How can a nanobody grip a helical surface where oily side chains lie among charged ones? Covering the former is favorable, but the latter give up water reluctantly unless offered polar partners. That is the problem posed by this site on holo-[acyl-carrier-protein] synthase from Campylobacterota. None of these binders has been made or assayed, so every structure and outcome is a prediction.

Target sequence: MVGIDITSIERIDRIFRQYGMDFLEHFLSAQEIKILESKNLNVASMAGFWAAKEACSKALGVGIGKDLSFLDIIISYTPKKAPLITLTQHKLEKFHINNLALSISHDGGFAIAIVIASFV

Starting nanobody: EVKLVESGGGLVQPGGSLRLSCAASGFTVSLYHMGWYRQTPGKQRDLVADIAVNGTLNYGDSVKGRFTISRDNTKNTVYLQMNSLKPEDTAVYYCARRYSFGGIERFYWGQGTQVTVSS

Computed backbone of the complex, before any changes:
Amino acid sequence: MVGIDITSIERIDRIFRQYGMDFLEHFLSAQEIKILESKNLNVASMAGFWAAKEACSKALGVGIGKDLSFLDIIISYTPKKAPLITLTQHKLEKFHINNLALSISHDGGFAIAIVIASFV
Amino acid sequence: EVKLVESGGGLVQPGGSLRLSCAASGFTVSLYHMGWYRQTPGKQRDLVADIAVNGTLNYGDSVKGRFTISRDNTKNTVYLQMNSLKPEDTAVYYCARRYSFGGIERFYWGQGTQVTVSS
């Protein structure tokens, strides 16, 4: 199953300028916020994280809501700076996840993310 | 741990001035909505002044022109300068960090500092 999302960096910038950290805490864990802090709270990276979580929800066929929250979805990086995506253990089991693959790209004022899910 | 510590309250004569300070730890004040509230016994806490993330200022009608909210990001501190104080300004003053996103509102309160305006 494949999910894709495209997110305007300018839209994310406006939300962040209005709401600050309240916006980030809405969709990111403390560890994910630490990653963004190491990048000086770069707005393009915020947009990438948003797009990745939305793409993940689409790959699982449910959207963000009752069955899958933003905080159920976990983004991290390898030492070589490749993005990784997974779920909490409970949600990996609930959705029968074998593997999740993530790619993020930025261009022309947008962040684009694709998530590929395989199931057991 | 999120912590807010108010200081600068006390007894002052009518027409006098006080400056309240709210020292914050565990977060960066400029990235959050911060405010001052006050409460008299038996009443709800009323907005005195707030400062939004984008720097927009808001004041309660009874304090406009007399009180000024500001923040100092290098000291991670929010201030309330109170001038031309009146007896009706007597209250416990609370610093607060307000969370408001996604239809959810939550306040993180300091301990409060007493301001008494009396002859």
């Amino acid at each position: 199953m494949v999910g894709i999302d495209i997110t305007s960096i300018e839209r994310i910038d406006r939300i962040f300028r209005q709401y600050g950290m309240d916006f980030l805490e809405h969709f990111l864990s403390a560890q994910e916020i630490k990653i963004l802090e190491s990048k000086n709270l770069n707005v393009a990276s915020m947009a990438g994280f948003w797009a990745a979580k939305e793409a993940c929800s689409k790959a699982l066929g449910v959207g963000i809501g009752k069955d899958l929250s933003f905080l159920d979805i976990i983004i991290s990086y390898t030492p070589k700076k490749a993005p990784l995506i997974t779920l909490t253990q409970h949600k990996l089991e609930k959705f029968h996840i074998n593997n999740l693959a993530l790619s993020i790209s930025h261009d022309g004022g947008f962040a684009i993310a694709i998530v590929i899910a395989s199931f057991v | 741990e999120v912590k807010l510590v108010e200081s600068g309250g006390g007894l002052v004569q009518p027409g006098g001035s006080l400056r309240l300070s709210c020292a914050a730890s565990g977060f960066t004040v400029s990235l959050y909505h911060m405010g001052w509230y006050r409460q008299t016994p038996g009443k709800q806490r009323d907005l005195v002044a707030d400062i939004a993330v984008n720097g927009t200022l808001n004041y309660g009608d009874s304090v406009k022109g007399r009180f000024t909210i500001s923040r100092d990001n290098t000291k991670n501190t929010v201030y309330l300068q109170m001038n031309s104080l009146k007896p009706e300004d007597t209250a416990v003053y609370y610093c607060a960090r307000r969370y408001s996103f996604g239809g959810i509102e939550r306040f993180y309160w300091g301990q409060g500092t007493q301001v008494t305006v009396s002859s």

Numbering runs sequentially along each chain and follows no antibody scheme, and all mutations are in the binder. The starting nanobody, the current lead for now, uses all three binding loops: Leu31 and Tyr32 in CDR1, Val53 in CDR2, and Tyr99, Ser100 and Phe101 in CDR3.

## Design 1

What do Tyr99→Arg and Phe101→Met do in CDR3?

Result: The pair underperforms in silico. Tyr99 rests against the target's Asp22, whereas arginine only grazes Asp22 and His26. Met101 keeps phenylalanine's target partners, and new contacts appear elsewhere, so the contacts offer no clear explanation.

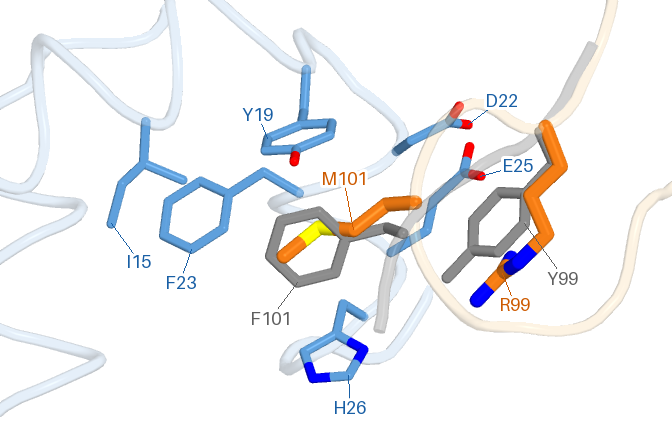
Tyr99→Arg and Phe101→Met near target Tyr19, Asp22, Phe23 and His26, with old side chains gray, new ones orange and target residues blue. These views use one predicted model apiece and draw its polar contacts as dashes; some don't hold up in repeat predictions, and the text doesn't count them.

## Design 2

What about Tyr99→Phe with Glu105→Gly, also in CDR3?

Result: This design is far less likely to bind, by the model, which cannot place it reliably. Position 99 loses its hydroxyl beside the target's Asp22. Glu105 has no stable target partner, but glycine may loosen the loop.

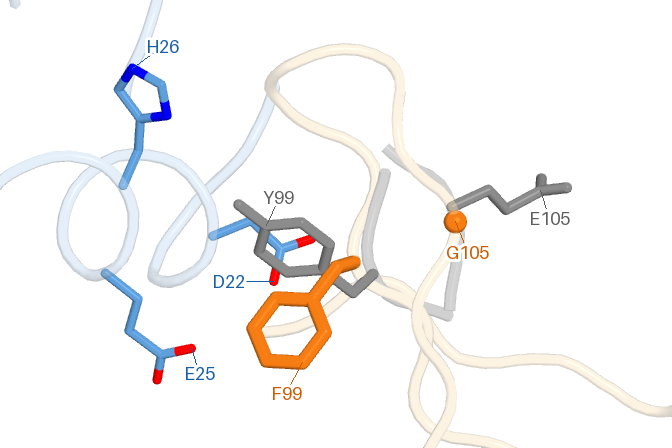
Tyr99→Phe and Glu105→Gly, with target Asp22, Glu25 and His26.

## Design 3

Does Ile104→Thr in CDR3 matter?

Result: It is predicted to be neutral and is not kept. Neither side chain consistently touches the target, which probably explains the indifference.

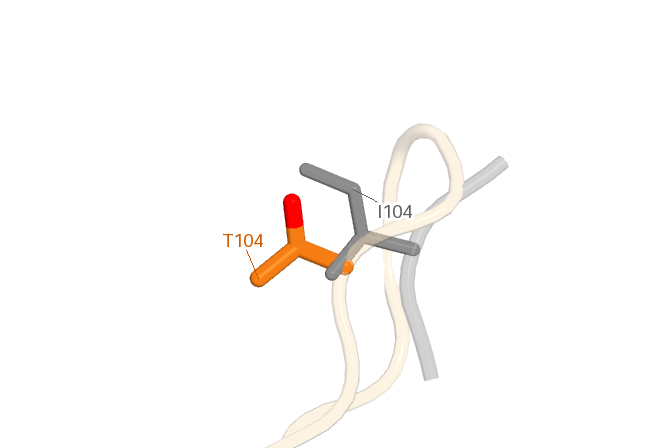
Ile104→Thr, with no target residue near enough to draw.

## Design 4

How do Leu31→Phe in CDR1 and Ser100→Arg in CDR3 fare?

Result: They come out far behind in the prediction. Leu31 lies against the target's Met21, their backbones hydrogen-bonded, and Ser100 has a backbone hydrogen bond with the target's Asp22. Bulkier side chains may disturb these close approaches, though no dependable structure emerges to check.

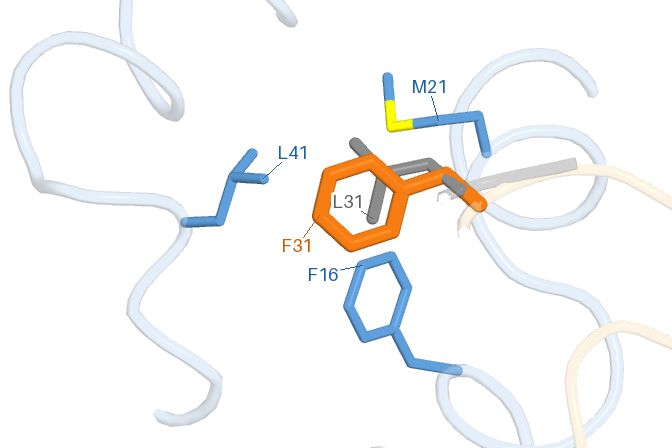
Leu31→Phe near target Phe16, Met21 and Leu41.

## Design 5

What follows from Tyr32→Asp alone in CDR1?

Result: The mutation is predicted to be strongly deleterious, leaving the binder's placement uncertain. Tyr32 covers the target's Met21 and hydrogen-bonds to its Glu25. Aspartate removes the ring and brings negative charge toward an acidic patch, and both changes plausibly hurt.

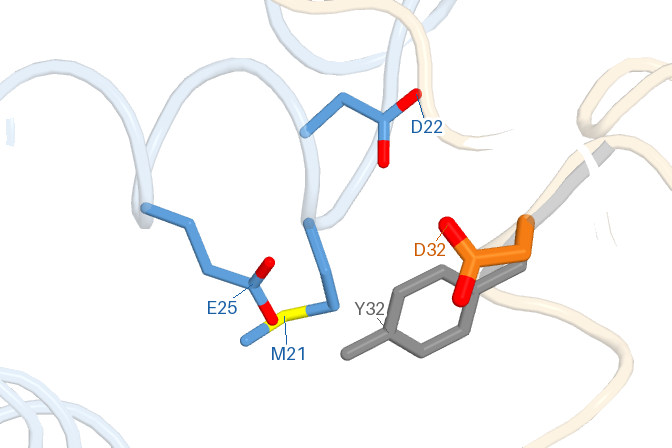
Tyr32→Asp overlaid on the earlier pose, near target Met21, Asp22 and Glu25.

## Design 6

Suppose Tyr99→Phe comes with Thr28→Ala in CDR1?

Result: The design underperforms badly in silico, with no trustworthy complex. Thr28 has no regular target contact, so suspicion falls on the hydroxyl removed near the target's Asp22, although that mutation is not isolated.

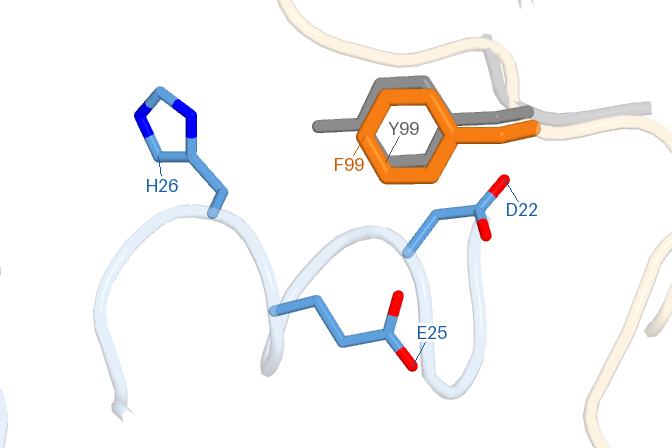
Tyr99→Phe near target Asp22, Glu25 and His26.

## Design 7

What if CDR1 takes both Leu31→Met and Tyr32→Asn?

Result: Binding becomes much less likely, by the model, and the geometry is unresolved. Both original residues touch the target's Met21. Asparagine may be too short to replace tyrosine there or to reach the target's Glu25.

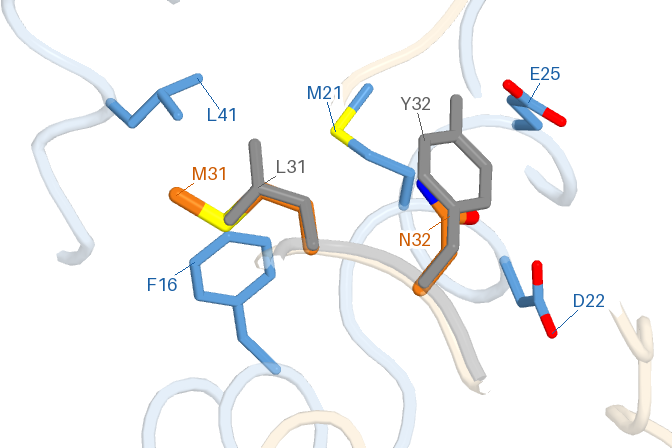
Leu31→Met and Tyr32→Asn near target Met21, Asp22 and Glu25.

## Design 8

What does Ala52→Asn do in CDR2?

Result: It comes out ahead in the prediction and joins the current lead. Neither residue holds a steady target contact in this comparison, so the contacts leave the gain unexplained.

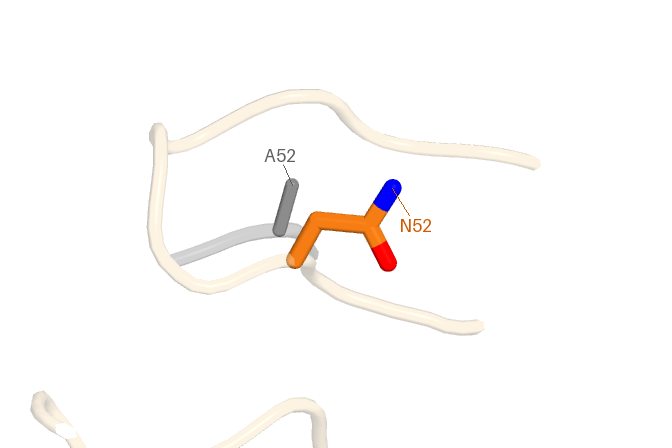
Ala52→Asn, with no target residue near enough to draw.

## Design 9

How does Tyr99→Phe fare alongside His33→Phe in CDR1?

Result: The pair is predicted to be severely deleterious, and no reliable arrangement emerges. His33 brushes the target's Gln18, Tyr19 and Asp22. Both mutations strip polar groups from around that aspartate, possibly leaving its charge poorly accommodated.

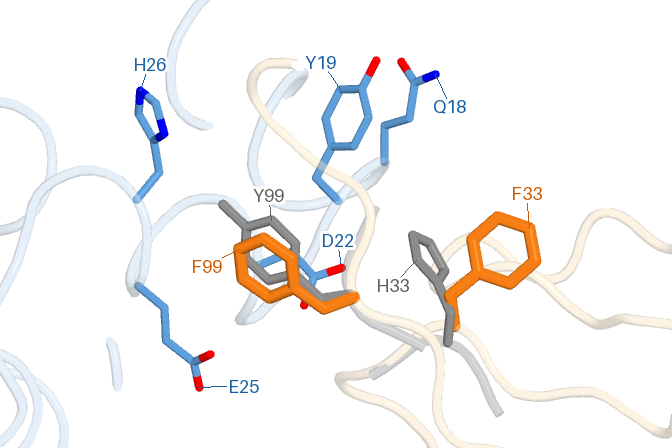
His33→Phe and Tyr99→Phe near target Gln18, Tyr19, Asp22 and His26.

## Design 10

What happens with Gly102→Ala and Phe107→Asp in CDR3?

Result: This design far outperforms the current lead in silico, and both mutations are kept. Ala102 reaches the target's Trp50, which glycine does not, while position 107 has no stable target contact either way.

The interface also rearranges. Binder Tyr32 settles against target Asp22 and Glu25, and binder His33 against target Tyr19. Binder Ser100 loses its backbone bond with target Asp22, and binder Phe101 leaves target Tyr19 and Asp22. Alanine may stiffen the loop while offering a methyl group to tryptophan, but Asp107 could also drive the shift.

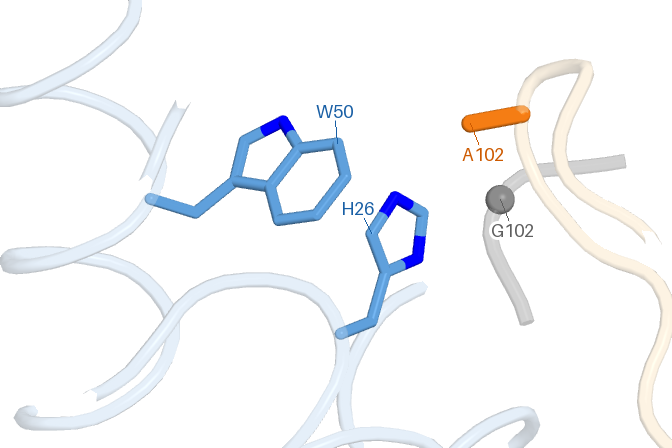
Gly102→Ala near target His26 and Trp50, with the old binder overlaid on the new pose.

## Design 11

What about Arg97→Tyr at the base of CDR3?

Result: It falls far behind in the prediction. In the current lead, Arg97 forms salt bridges with the target's Asp22 and Glu25. Tyrosine cannot balance those charges, which likely explains why the model finds no convincing fit.

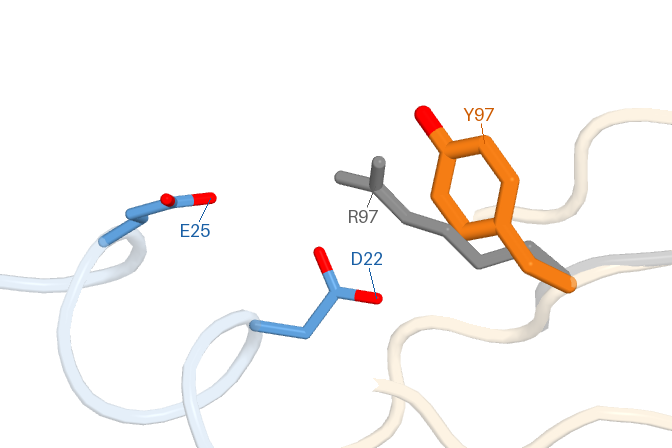
Arg97→Tyr overlaid on the earlier pose, near target Asp22 and Glu25.

## Design 12

How does CDR3 respond to Phe101→Tyr and Ile104→Leu?

Result: The pair is predicted to be beneficial and is carried forward. Tyr101 preserves the ring's contacts with the target's Ile15, Phe23 and Trp50, and turns simple contact with its Arg11 into a hydrogen bond. Position 104 now touches the target's His26 with either side chain. The new bond may outweigh a salt bridge lost between binder Arg106 and target Asp22, though leucine could also contribute.

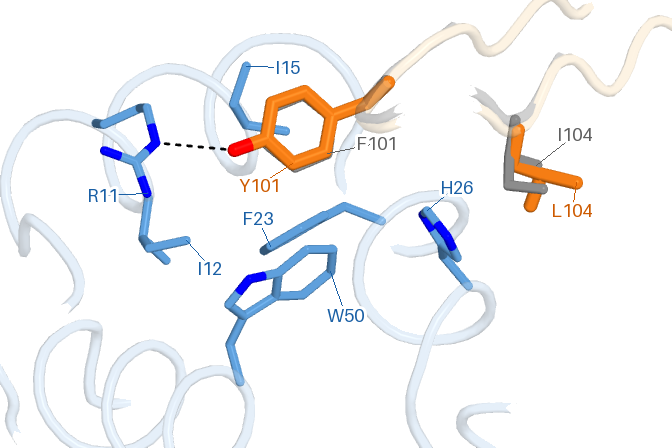
Phe101→Tyr and Ile104→Leu near target Arg11, Ile15, Phe23, His26 and Trp50.

## Design 13

What comes of Asn52→Leu in CDR2 with Leu104→Thr in CDR3?

Result: By the model, this design is far less likely to bind, and its position is unclear. In the current lead, Asn52 meets the target's Gln18 and Leu104 its His26. Leucine may suit the polar glutamine poorly, or threonine may cover too little of the histidine ring.

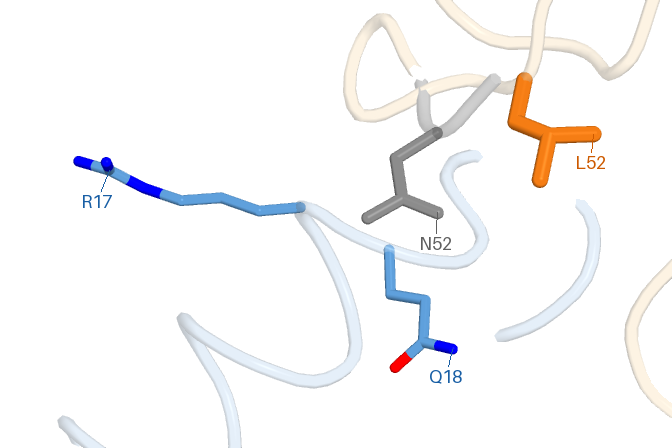
Asn52→Leu near target Arg17 and Gln18.

## Design 14

And Asn54→Arg in CDR2 with Tyr99→Lys in CDR3?

Result: They underperform sharply in silico, yielding no credible complex. Asn54 lies against the target's Arg17, their backbones hydrogen-bonded, so another arginine risks repulsion. Tyr99 now nestles among the target's Tyr19, Asp22, Phe23 and His26 and hydrogen-bonds to that histidine, a fit lysine probably cannot copy.

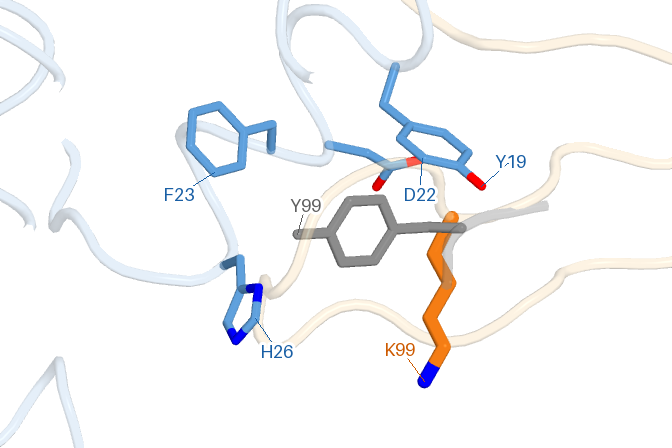
Tyr99→Lys overlaid on the earlier pose, near target Tyr19, Asp22, Phe23 and His26.

## Design 15

What does Tyr101→Met do alone in CDR3?

Result: It comes out behind in the prediction. Methionine retains contact with the target's Ile15 but loses its Phe23 and Trp50, along with the hydrogen bond to its Arg11. Being hydrophobic appears insufficient here.

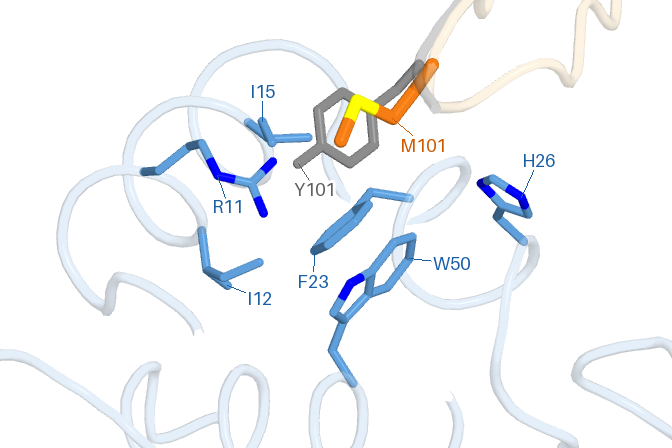
Tyr101→Met near target Arg11, Ile15, Phe23 and Trp50.

## Design 16

Does Asn52→Asp in CDR2 change anything?

Result: It comes out about level in the prediction, and asparagine stays. Both residues lean on the target's Gln18, suggesting that a small polar shape matters more than charge.

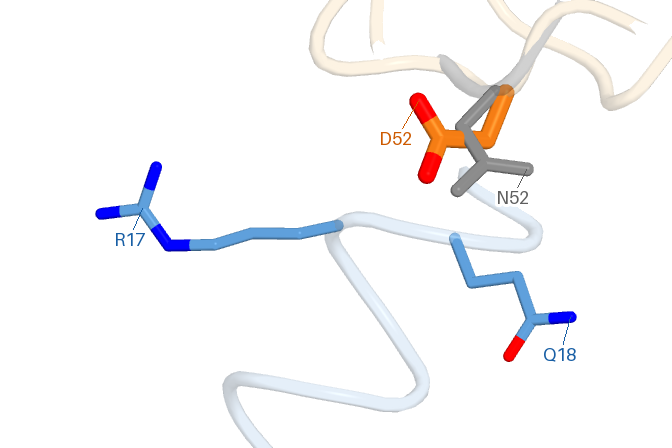
Asn52→Asp near target Arg17 and Gln18.

## Design 17

What about Asn52→His in CDR2 with Leu104→Asp in CDR3?

Result: The combination is predicted to be highly deleterious, with no settled placement. Histidine may crowd the target's Gln18, while aspartate removes the nonpolar surface that meets the target's His26. Either could be responsible.

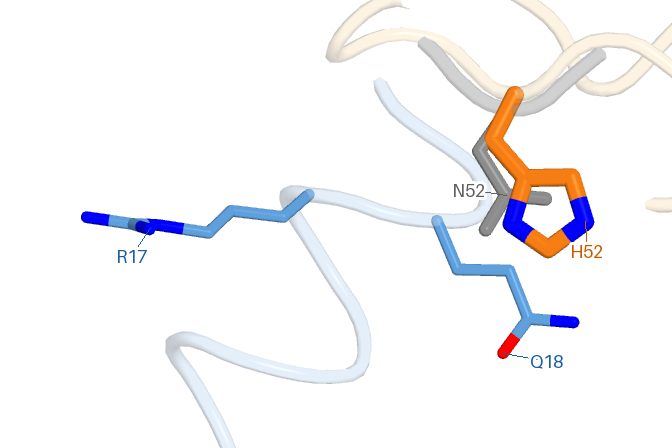
Asn52→His overlaid on the earlier pose, near target Arg17 and Gln18.

## What the target asks of a binder

Design 12 is the best overall, far ahead of the start in the prediction. It carries Ala52→Asn, Phe101→Tyr, Gly102→Ala, Ile104→Leu and Phe107→Asp, and its interface is modelled with confidence.

Final sequence: EVKLVESGGGLVQPGGSLRLSCAASGFTVSLYHMGWYRQTPGKQRDLVADINVNGTLNYGDSVKGRFTISRDNTKNTVYLQMNSLKPEDTAVYYCARRYSYAGLERDYWGQGTQVTVSS

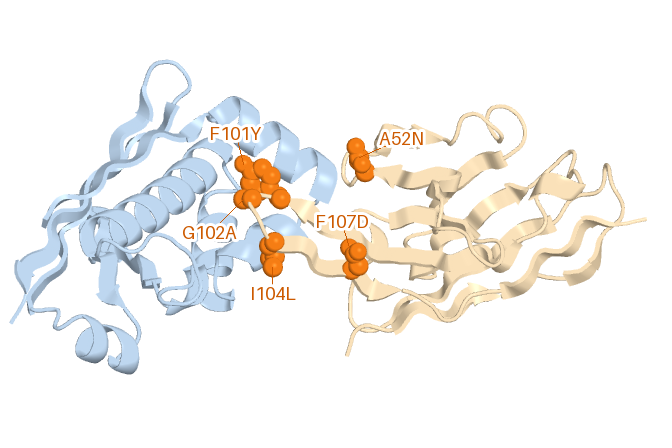
The final complex, with the target pale blue, the binder pale orange and mutated side chains as orange spheres.

The predictions favor side chains that combine a ring with a hydrogen-bonding tip. The binder's Tyr32, Tyr99 and Tyr101 each cover nonpolar surface while bonding to the target's Glu25, His26 and Arg11, respectively. Positive charge is favored at binder position 97, opposite the target's Asp22 and Glu25.

Around this core, the favored binder has a small polar residue at 52 and backbone hydrogen bonds from Leu31, Val53, Asn54 and Ser100. Its Ala102 and Leu104 offer nonpolar surfaces to the target's Trp50 and His26, although their benefits, like that of Asp107, are never isolated.

The predictions argue against aspartate at binder position 32, tyrosine at 97 and methionine at 101. Less certainly, because the evidence comes from paired mutations, they disfavor replacing Tyr99, enlarging residue 52, or making residue 104 polar once it touches the target.